The target was ModE, a molybdenum transport regulator from Pseudomonadota, or possibly one domain of it. The site was a largely helical surface on which alanines and larger hydrophobic residues lay among several arginines.

The target sequence was: MTAQETPISDGLNAAPASSASLRLHFHNGERLGPGKIELLEHLARERSISGAARAMGMAYRRAWLLIDDLNRMFAEPVVKTYPGRSQGAGGAELTPFGVRLIALFRAAERRTAEAVALQLRELDEALNPLPLARPASAASPAPAPAMRNADAG

The starting design was a 92-residue minibinder: MSEEEKKQETLQLFEEAVESFLEFVMADKEFKKKLGEGLNFNGKEFKSEDDVKAYAKEVIEHSAKGYIKPLGMSKEELLEIGMDMVKMALAQ

Predicted starting complex, target first:
């Protein structure tokens, strides 16, 4: 682990920086968080629901249900799908509204992160400086599952 | 808030959304190299910056519709703003 072999390059593989996450709660009871947005971003690159699910390490059925939720959440569809043809299986892509939805959410995330940066820095400096290994048998607090998958809601 | 301040805030929202769209499309650090190889994105093949501009025009035109009335600006004026941002981003 010499400097010339150091895998650490300016924080790569270092502890992740403290950050905030955004979840929008709409008046009709619907919710939108970073997990659904990340799924859409992968769908645009993979051009299929199955490819997007694989990129996120998510079961296909779960990804399909999240896309279905998104397509019912707004007045315009977010994703359009193509039926399979003799050339191959069907695919999926973002509608123009779907691309706009991603852009609006990411812009809102940026504004939110900027708005709380001072508070977050103060809290970050107050953190316990020692990243303690936790005993395997100590009951790890159950992590909030929604945060790990970026949004169950 | 004054009418002018509301319009300024609304224009800023439009511009921020365009910026985030551009970051989404151009996220790959090797974006310009991959354009020459035929970058595939959201069902489109991008072989040149002109292909990116054409796609961006489609998305921005769709997005602009929601801003025409609040801003008192034409679709063409909003598109010009957005496409200037696209050109600046591609020039980097």
């Amino acid at each position: 682990m010499t400097a010339q072999e150091t895998p650490i390059s300016d924080g790569l593989n270092a502890a992740p920086a403290s950050s905030a996450s955004l979840r929008l709660h709409f008046h009709n009871g619907e919710r939108l968080g970073p997990g659904k947005i990340e799924l859409l971003e992968h769908l645009a690159r993979e051009r299929s629901i199955s490819g997007a699910a694989r990129a996120m390490g998510m079961a296909y059925r779960r990804a399909w249900l999240l896309i279905d939720d998104l397509n019912r959440m707004f007045a315009e569809p977010v994703v359009k799908t193509y039926p399979g043809r003799s050339q191959g299986a069907g695919g999926a892509e973002l509608t123009p509204f779907g691309v706009r939805l991603i852009a609006l959410f990411r812009a809102a995330e940026r504004r939110t992160a900027e708005a709380v940066a001072l508070q977050l820095r103060e809290l970050d400096e107050a953190l316990n400086p020692l990243p303690l290994a936790r005993p395997a048998s100590a009951a790890s607090p159950a992590p909030a599952p929604a945060m790990r998958n970026a949004d169950a809601g | 808030m004054s009418e002018e301040e509301k319009k300024q805030e609304t224009l800023q929202l439009f511009e921020e959304a365009v910026e985030s769209f551009l970051e989404f499309v151009m996220a790959d650090k090797e974006f310009k190299k991959k354009l020459g190889e035929g970058l595939n994105f959201n069902g489109k093949e991008f072989k040149s910056e002109d292909d990116v501009k054409a796609y961006a025009k489609e998305v921005i035109e769709h997005s602009a519709k929601g801003y025409i009335k609040p801003l008192g600006m034409s679709k063409e004026e909003l598109l010009e703003i957005g496409m200037d941002m696209v050109k600046m981003a591609l020039a980097q």

All structures and outcomes described here were predicted by a structural model and, although plausible, have not been verified by experiment. Each variant was made by mutating the best binder so far, the running best, and was compared with it.

The Ser20Ala, Ser63Met and Met88Glu variant was predicted to bind far better and became the running best. In the first helix, Ala20 exchanged a hydrogen bond to the backbone of target Ala107 for packing against that residue, and still touched target Ala103. A methyl group plausibly suited this nonpolar patch, although its effect was not isolated. Met63 lay against target Arg100 as serine had, and position 88 stayed off the interface.

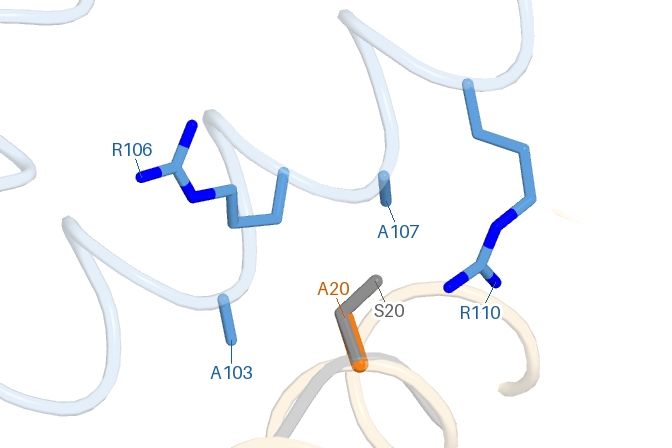
Ser20Ala is shown with target Ala103, Arg106, Ala107 and Arg110, with the old side chain gray, the new one orange and the target residues blue. Throughout, dashed lines are the polar contacts of just the one model drawn; some don't hold up in repeat predictions, and the text doesn't count them.

The predicted effect of Ala17Leu on binding was favorable, and it was carried forward. Alanine in this first-helix position had only grazed the target, whereas leucine packed against target Ala103 and Leu104. The added hydrophobic burial probably outweighed losses elsewhere, including a hydrogen bond from binder His62 to target Glu76.

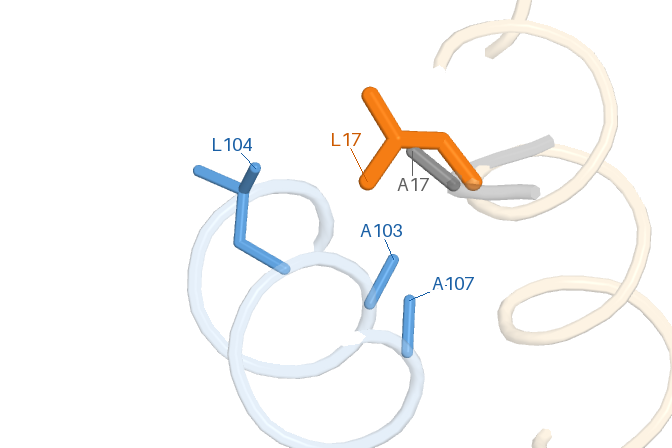
Ala17Leu is shown with target Ala103, Leu104 and Ala107.

For the Leu17Val, Asn40Gln and Met85Ile variant, modelled binding was about the same, and the running best stood. Val17 reached the same target residues as leucine. On the binder's first strand, Gln40 kept the hydrogen bond to target Arg47 but not the packing, while position 85 made no lasting contact.

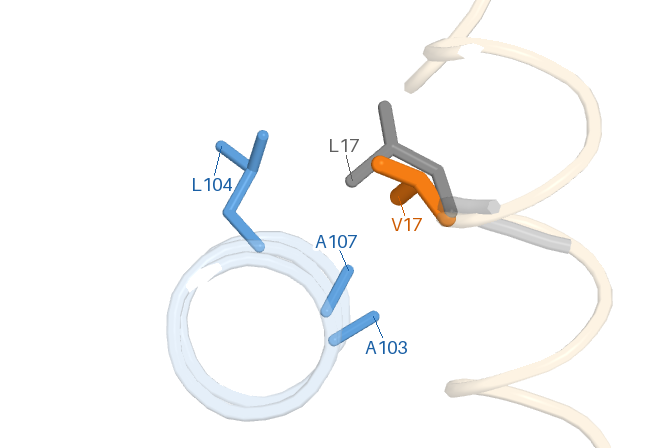
Leu17Val is shown with target Ala103, Leu104 and Ala107.

The Asn40Ser, Asn42Asp and His62Ser variant was predicted to bind far worse and was dropped. Binder Asn42, in a loop, had nestled against target Ala44 and Leu94 and hydrogen-bonded to the latter's backbone. Aspartate, which lacks the amide donor, kept only the main-chain bond to Ala44. Ser40 largely released target Arg47, Ser62 left target Pro96, and the binder shifted, so no single mutation could be blamed.

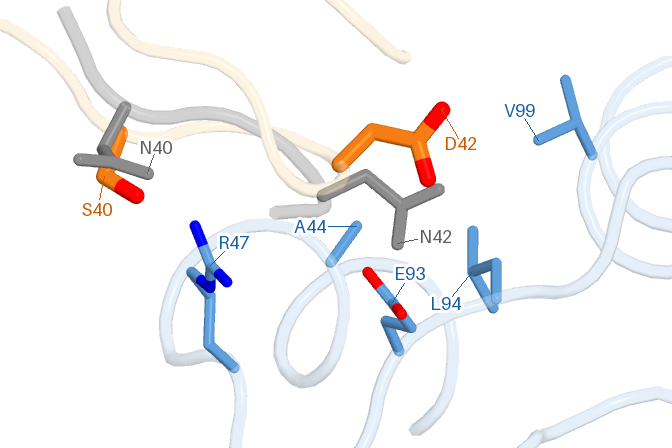
Asn42Asp and Asn40Ser are shown with target Ala44, Arg47 and Leu94.

The computed effect of Glu9Leu, Glu23Asp and Asn40Gln was roughly neutral, and they were not retained. Leu9 merely brushed target Arg111, the shorter Asp23 preserved the salt bridge to target Arg110, and Gln40 again hydrogen-bonded to target Arg47.

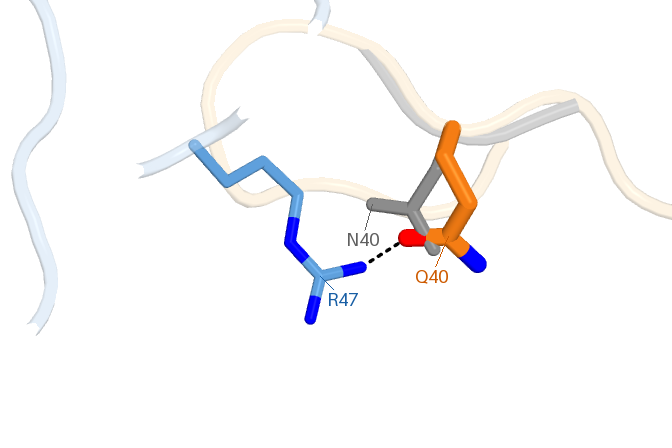
Asn40Gln is shown with target Arg47.

For the Leu13Glu variant, predicted binding was far worse, and it was discarded. Leu13, in the first helix, had scarcely touched target Arg111, yet the variant could not be placed reliably on the target. The contacts did not explain this, since glutamate might have paired with that arginine.

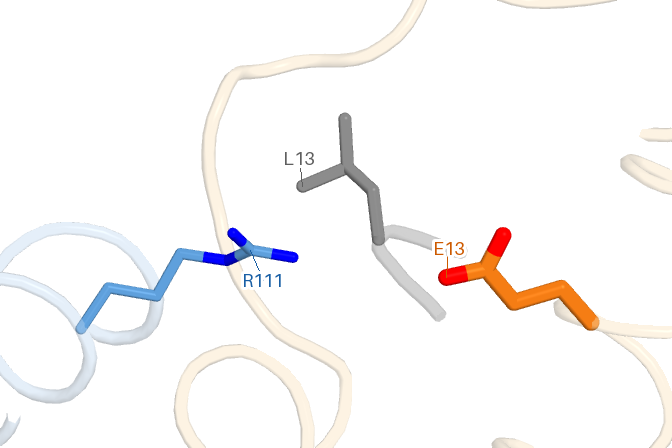
Leu13Glu, laid onto the earlier design's pose, is shown with target Arg111.

The Glu16His, Phe21Tyr and Asn42His variant was rejected, with far weaker predicted binding. No dependable complex emerged, so the cause remained uncertain. The mutations removed the acid that had paired with target Arg111, added a hydroxyl to the ring that had rested on target Val99, and replaced the loop asparagine.

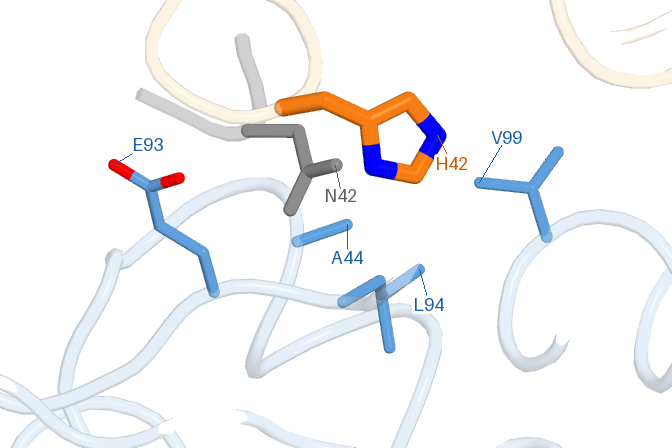
Asn42His is shown with target Ala44, Glu93, Leu94 and Val99.

The modelled effect of Glu16Met and Phe24Ile was strongly detrimental, and neither was kept. Binder Phe24, in the first helix, had sat among target Glu41, Ala44, Arg45, Leu94 and Ile102, whereas isoleucine reached only Ile102. Met16 traded the salt bridge for packing against target Ala107 and Arg111. An underfilled pocket, the lost charge pair or both could have been responsible.

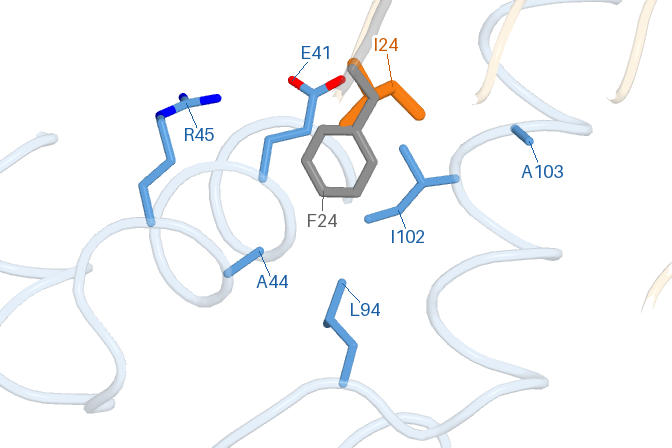
Phe24Ile is shown with target Glu41, Ala44, Arg45, Leu94 and Ile102.

For the Glu9Tyr, Leu17Met and Phe24Asp variant, computed binding was far worse, and the running best stood. Its position on the target was unresolved. A small, charged aspartate was probably a poor occupant of the phenylalanine's pocket, although the other mutations may have contributed.

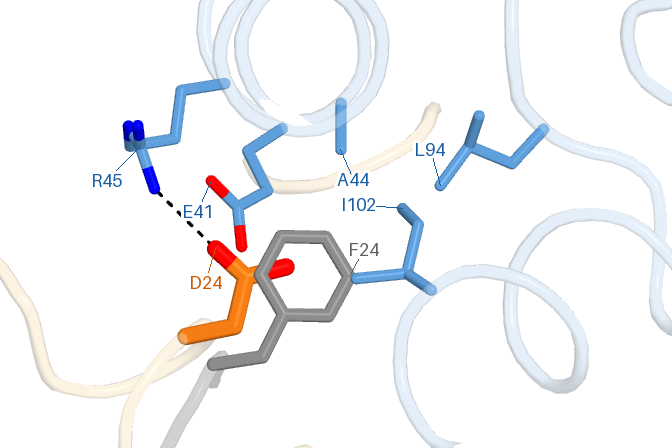
Phe24Asp is shown with target Glu41, Ala44, Arg45, Leu94 and Ile102.

The Gln12Lys, Leu17Ala and Ala20Ser variant was predicted to bind worse and was dropped. Lys12 brought a positive charge near target Arg111, and Ala17 gave up the leucine's packing. Ser20 hydrogen-bonded to target Arg110 and the Ala107 backbone, but these bonds apparently did not compensate.

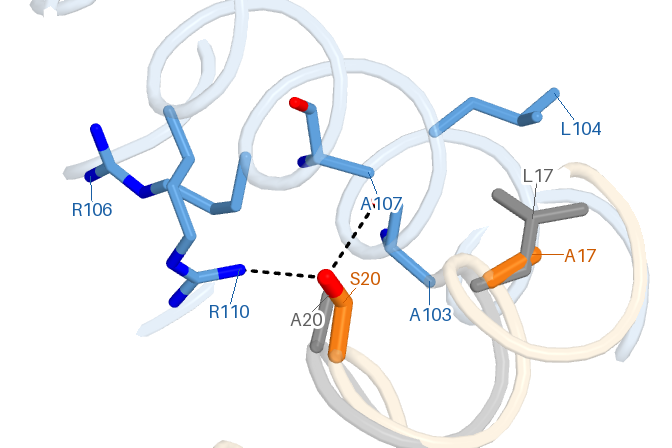
Ala20Ser and Leu17Ala are shown with target Ala103, Leu104, Ala107 and Arg110.

The predicted effect of Asn42Val was strongly detrimental, and it was rejected. Valine retained the main-chain bond to target Ala44 but lost the packing against Ala44 and Leu94 and the hydrogen bond to the Leu94 backbone. This lone mutation suggested that the loop depended on asparagine's shape and amide group, in keeping with the aspartate and histidine variants.

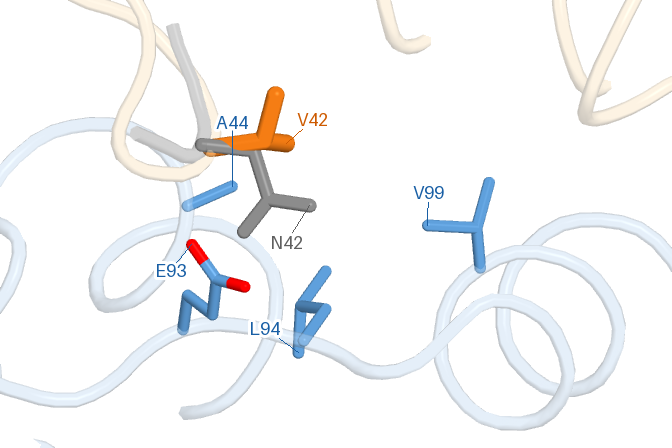
Asn42Val is shown with target Ala44, Glu93, Leu94 and Val99.

For the Gln12Glu, Leu17Val and Ala27Gln variant, modelled binding was far worse, and it was set aside. No reliable arrangement was found, and the earlier contacts offered little explanation. Val17 had been tolerated before, while binder Gln12 and Ala27 had only skimmed target Arg111 and Arg45, respectively.

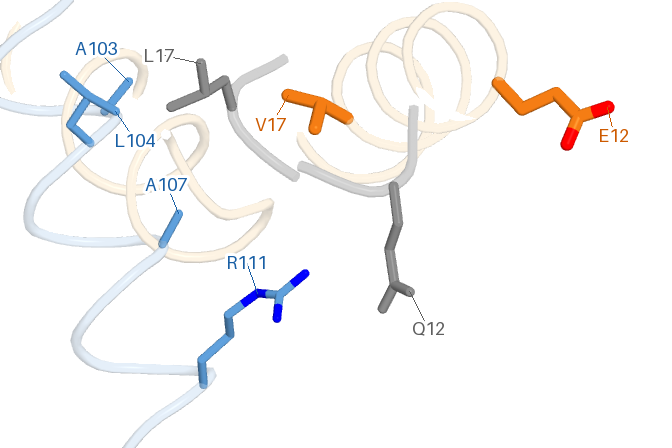
Leu17Val and Gln12Glu, laid onto the earlier design's pose, are shown with target Ala103, Leu104, Ala107 and Arg111.

The Asn42Tyr and Tyr67Gln variant was predicted to bind far worse and was discarded. It too lacked a well-defined placement. Binder Tyr67, in the fourth helix, had hardly reached target Arg100, so replacing the compact loop amide with a bulky ring was the likelier, though unproven, cause.

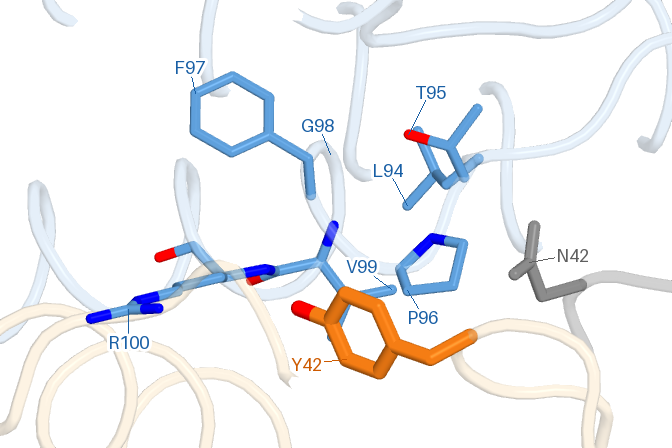
Asn42Tyr, laid onto the earlier design's pose, is shown with target Leu94 through Arg100.

The computed effect of Glu23His and Ile68Glu was favorable, and both entered the running best. His23 gave up the salt bridge to target Arg110, and position 68 had no stable target contact before or after. The benefit may therefore have been indirect: binder His62 and Lys65 gained backbone hydrogen bonds to target Arg100, and His62 also packed against it. Neither mutation could be credited alone.

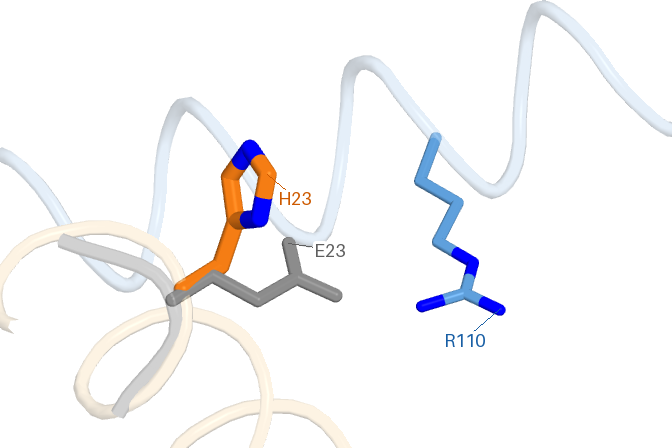
Glu23His is shown with target Arg110.

For the His62Ser variant, predicted binding was essentially unchanged, and histidine stayed. Serine at this third-helix position lost the packing against target Pro96 and Arg100 but kept the backbone hydrogen bond to Arg100. The ring thus seemed dispensable, at least in this background.

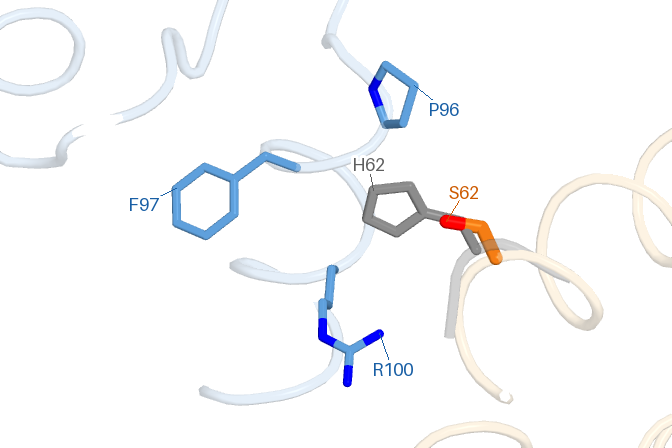
His62Ser is shown with target Pro96, Phe97 and Arg100.

The Ala27Ser variant brought no clear gain or loss in predicted binding and was not adopted. Serine hydrogen-bonded to target Arg45, which alanine had barely reached. The new bond may only have repaid the cost of displacing water from both groups.

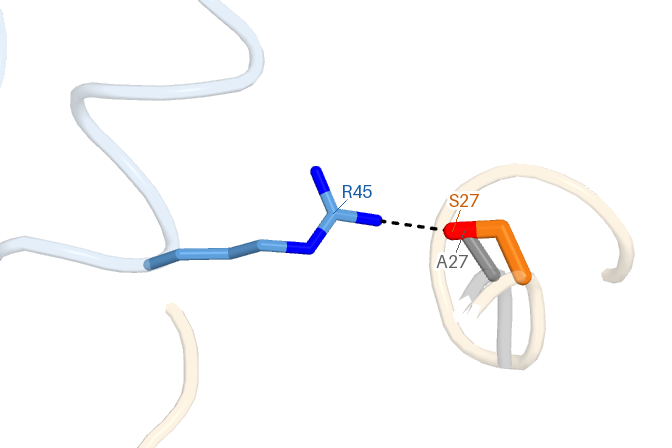
Ala27Ser is shown with target Arg45.

The modelled effect of Gln12His, Leu17Lys and Val59Trp was strongly detrimental, and they were rejected. Without a trustworthy complex, the reasons could only be inferred. Lys17 put a charge where leucine had covered target Ala103 and Leu104, and Trp59 may have been too large for the third helix's contact with target Val99. A contribution from His12 could not be excluded.

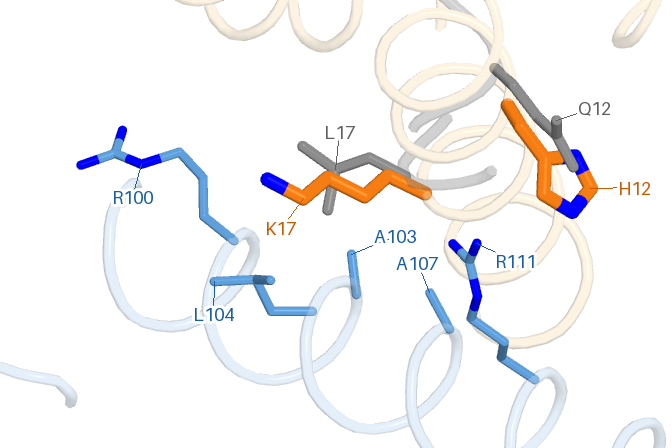
Leu17Lys and Gln12His are shown with target Ala103, Leu104, Ala107 and Arg111.

The best design overall carried Ala17Leu, Ser20Ala, Glu23His, Ser63Met, Ile68Glu and Met88Glu. Its interface was confidently modelled, and it was predicted to bind far better than the starting design.

Its sequence was: MSEEEKKQETLQLFEELVEAFLHFVMADKEFKKKLGEGLNFNGKEFKSEDDVKAYAKEVIEHMAKGYEKPLGMSKEELLEIGMDMVKEALAQ

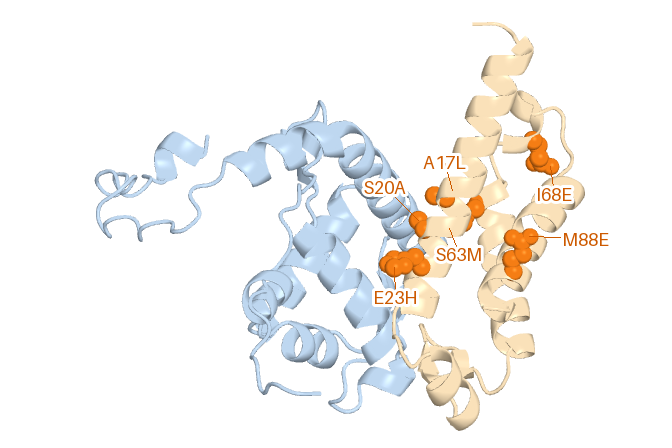
The final complex is shown with the target pale blue, the binder pale orange and the side chains that differ from the start as orange spheres.

Taken together, the predictions favored a binder helix with a nonpolar face fitted to the target. This meant leucine, or perhaps valine, at position 17 against target Ala103 and Leu104, a small alanine at 20 against target Ala103, Arg106 and Ala107, and phenylalanine at 24 in the pocket around target Ala44, Leu94 and Ile102. The evidence for positions 20 and 24 came only from combined mutations. Binder Phe21 and Val59 covered target Val99, and binder Phe41 lay against target Ala44 and Arg45. The clearest polar preference was for asparagine at binder position 42, bonded to the backbone of target Ala44 and Leu94.

Around this core, binder Glu16 and Glu19 paired with target Arg111 and Arg110, respectively, and binder positions 62 and 65 made backbone hydrogen bonds to target Arg100, although an extra polar contact did not by itself ensure a predicted gain. The predictions argued against replacing binder Asn42, shrinking Leu17 to alanine or placing glutamate at position 13. Less directly, they also disfavored losing the ring at 24 or the acid at 16, and introducing a charge at 17 or a bulky side chain at 59.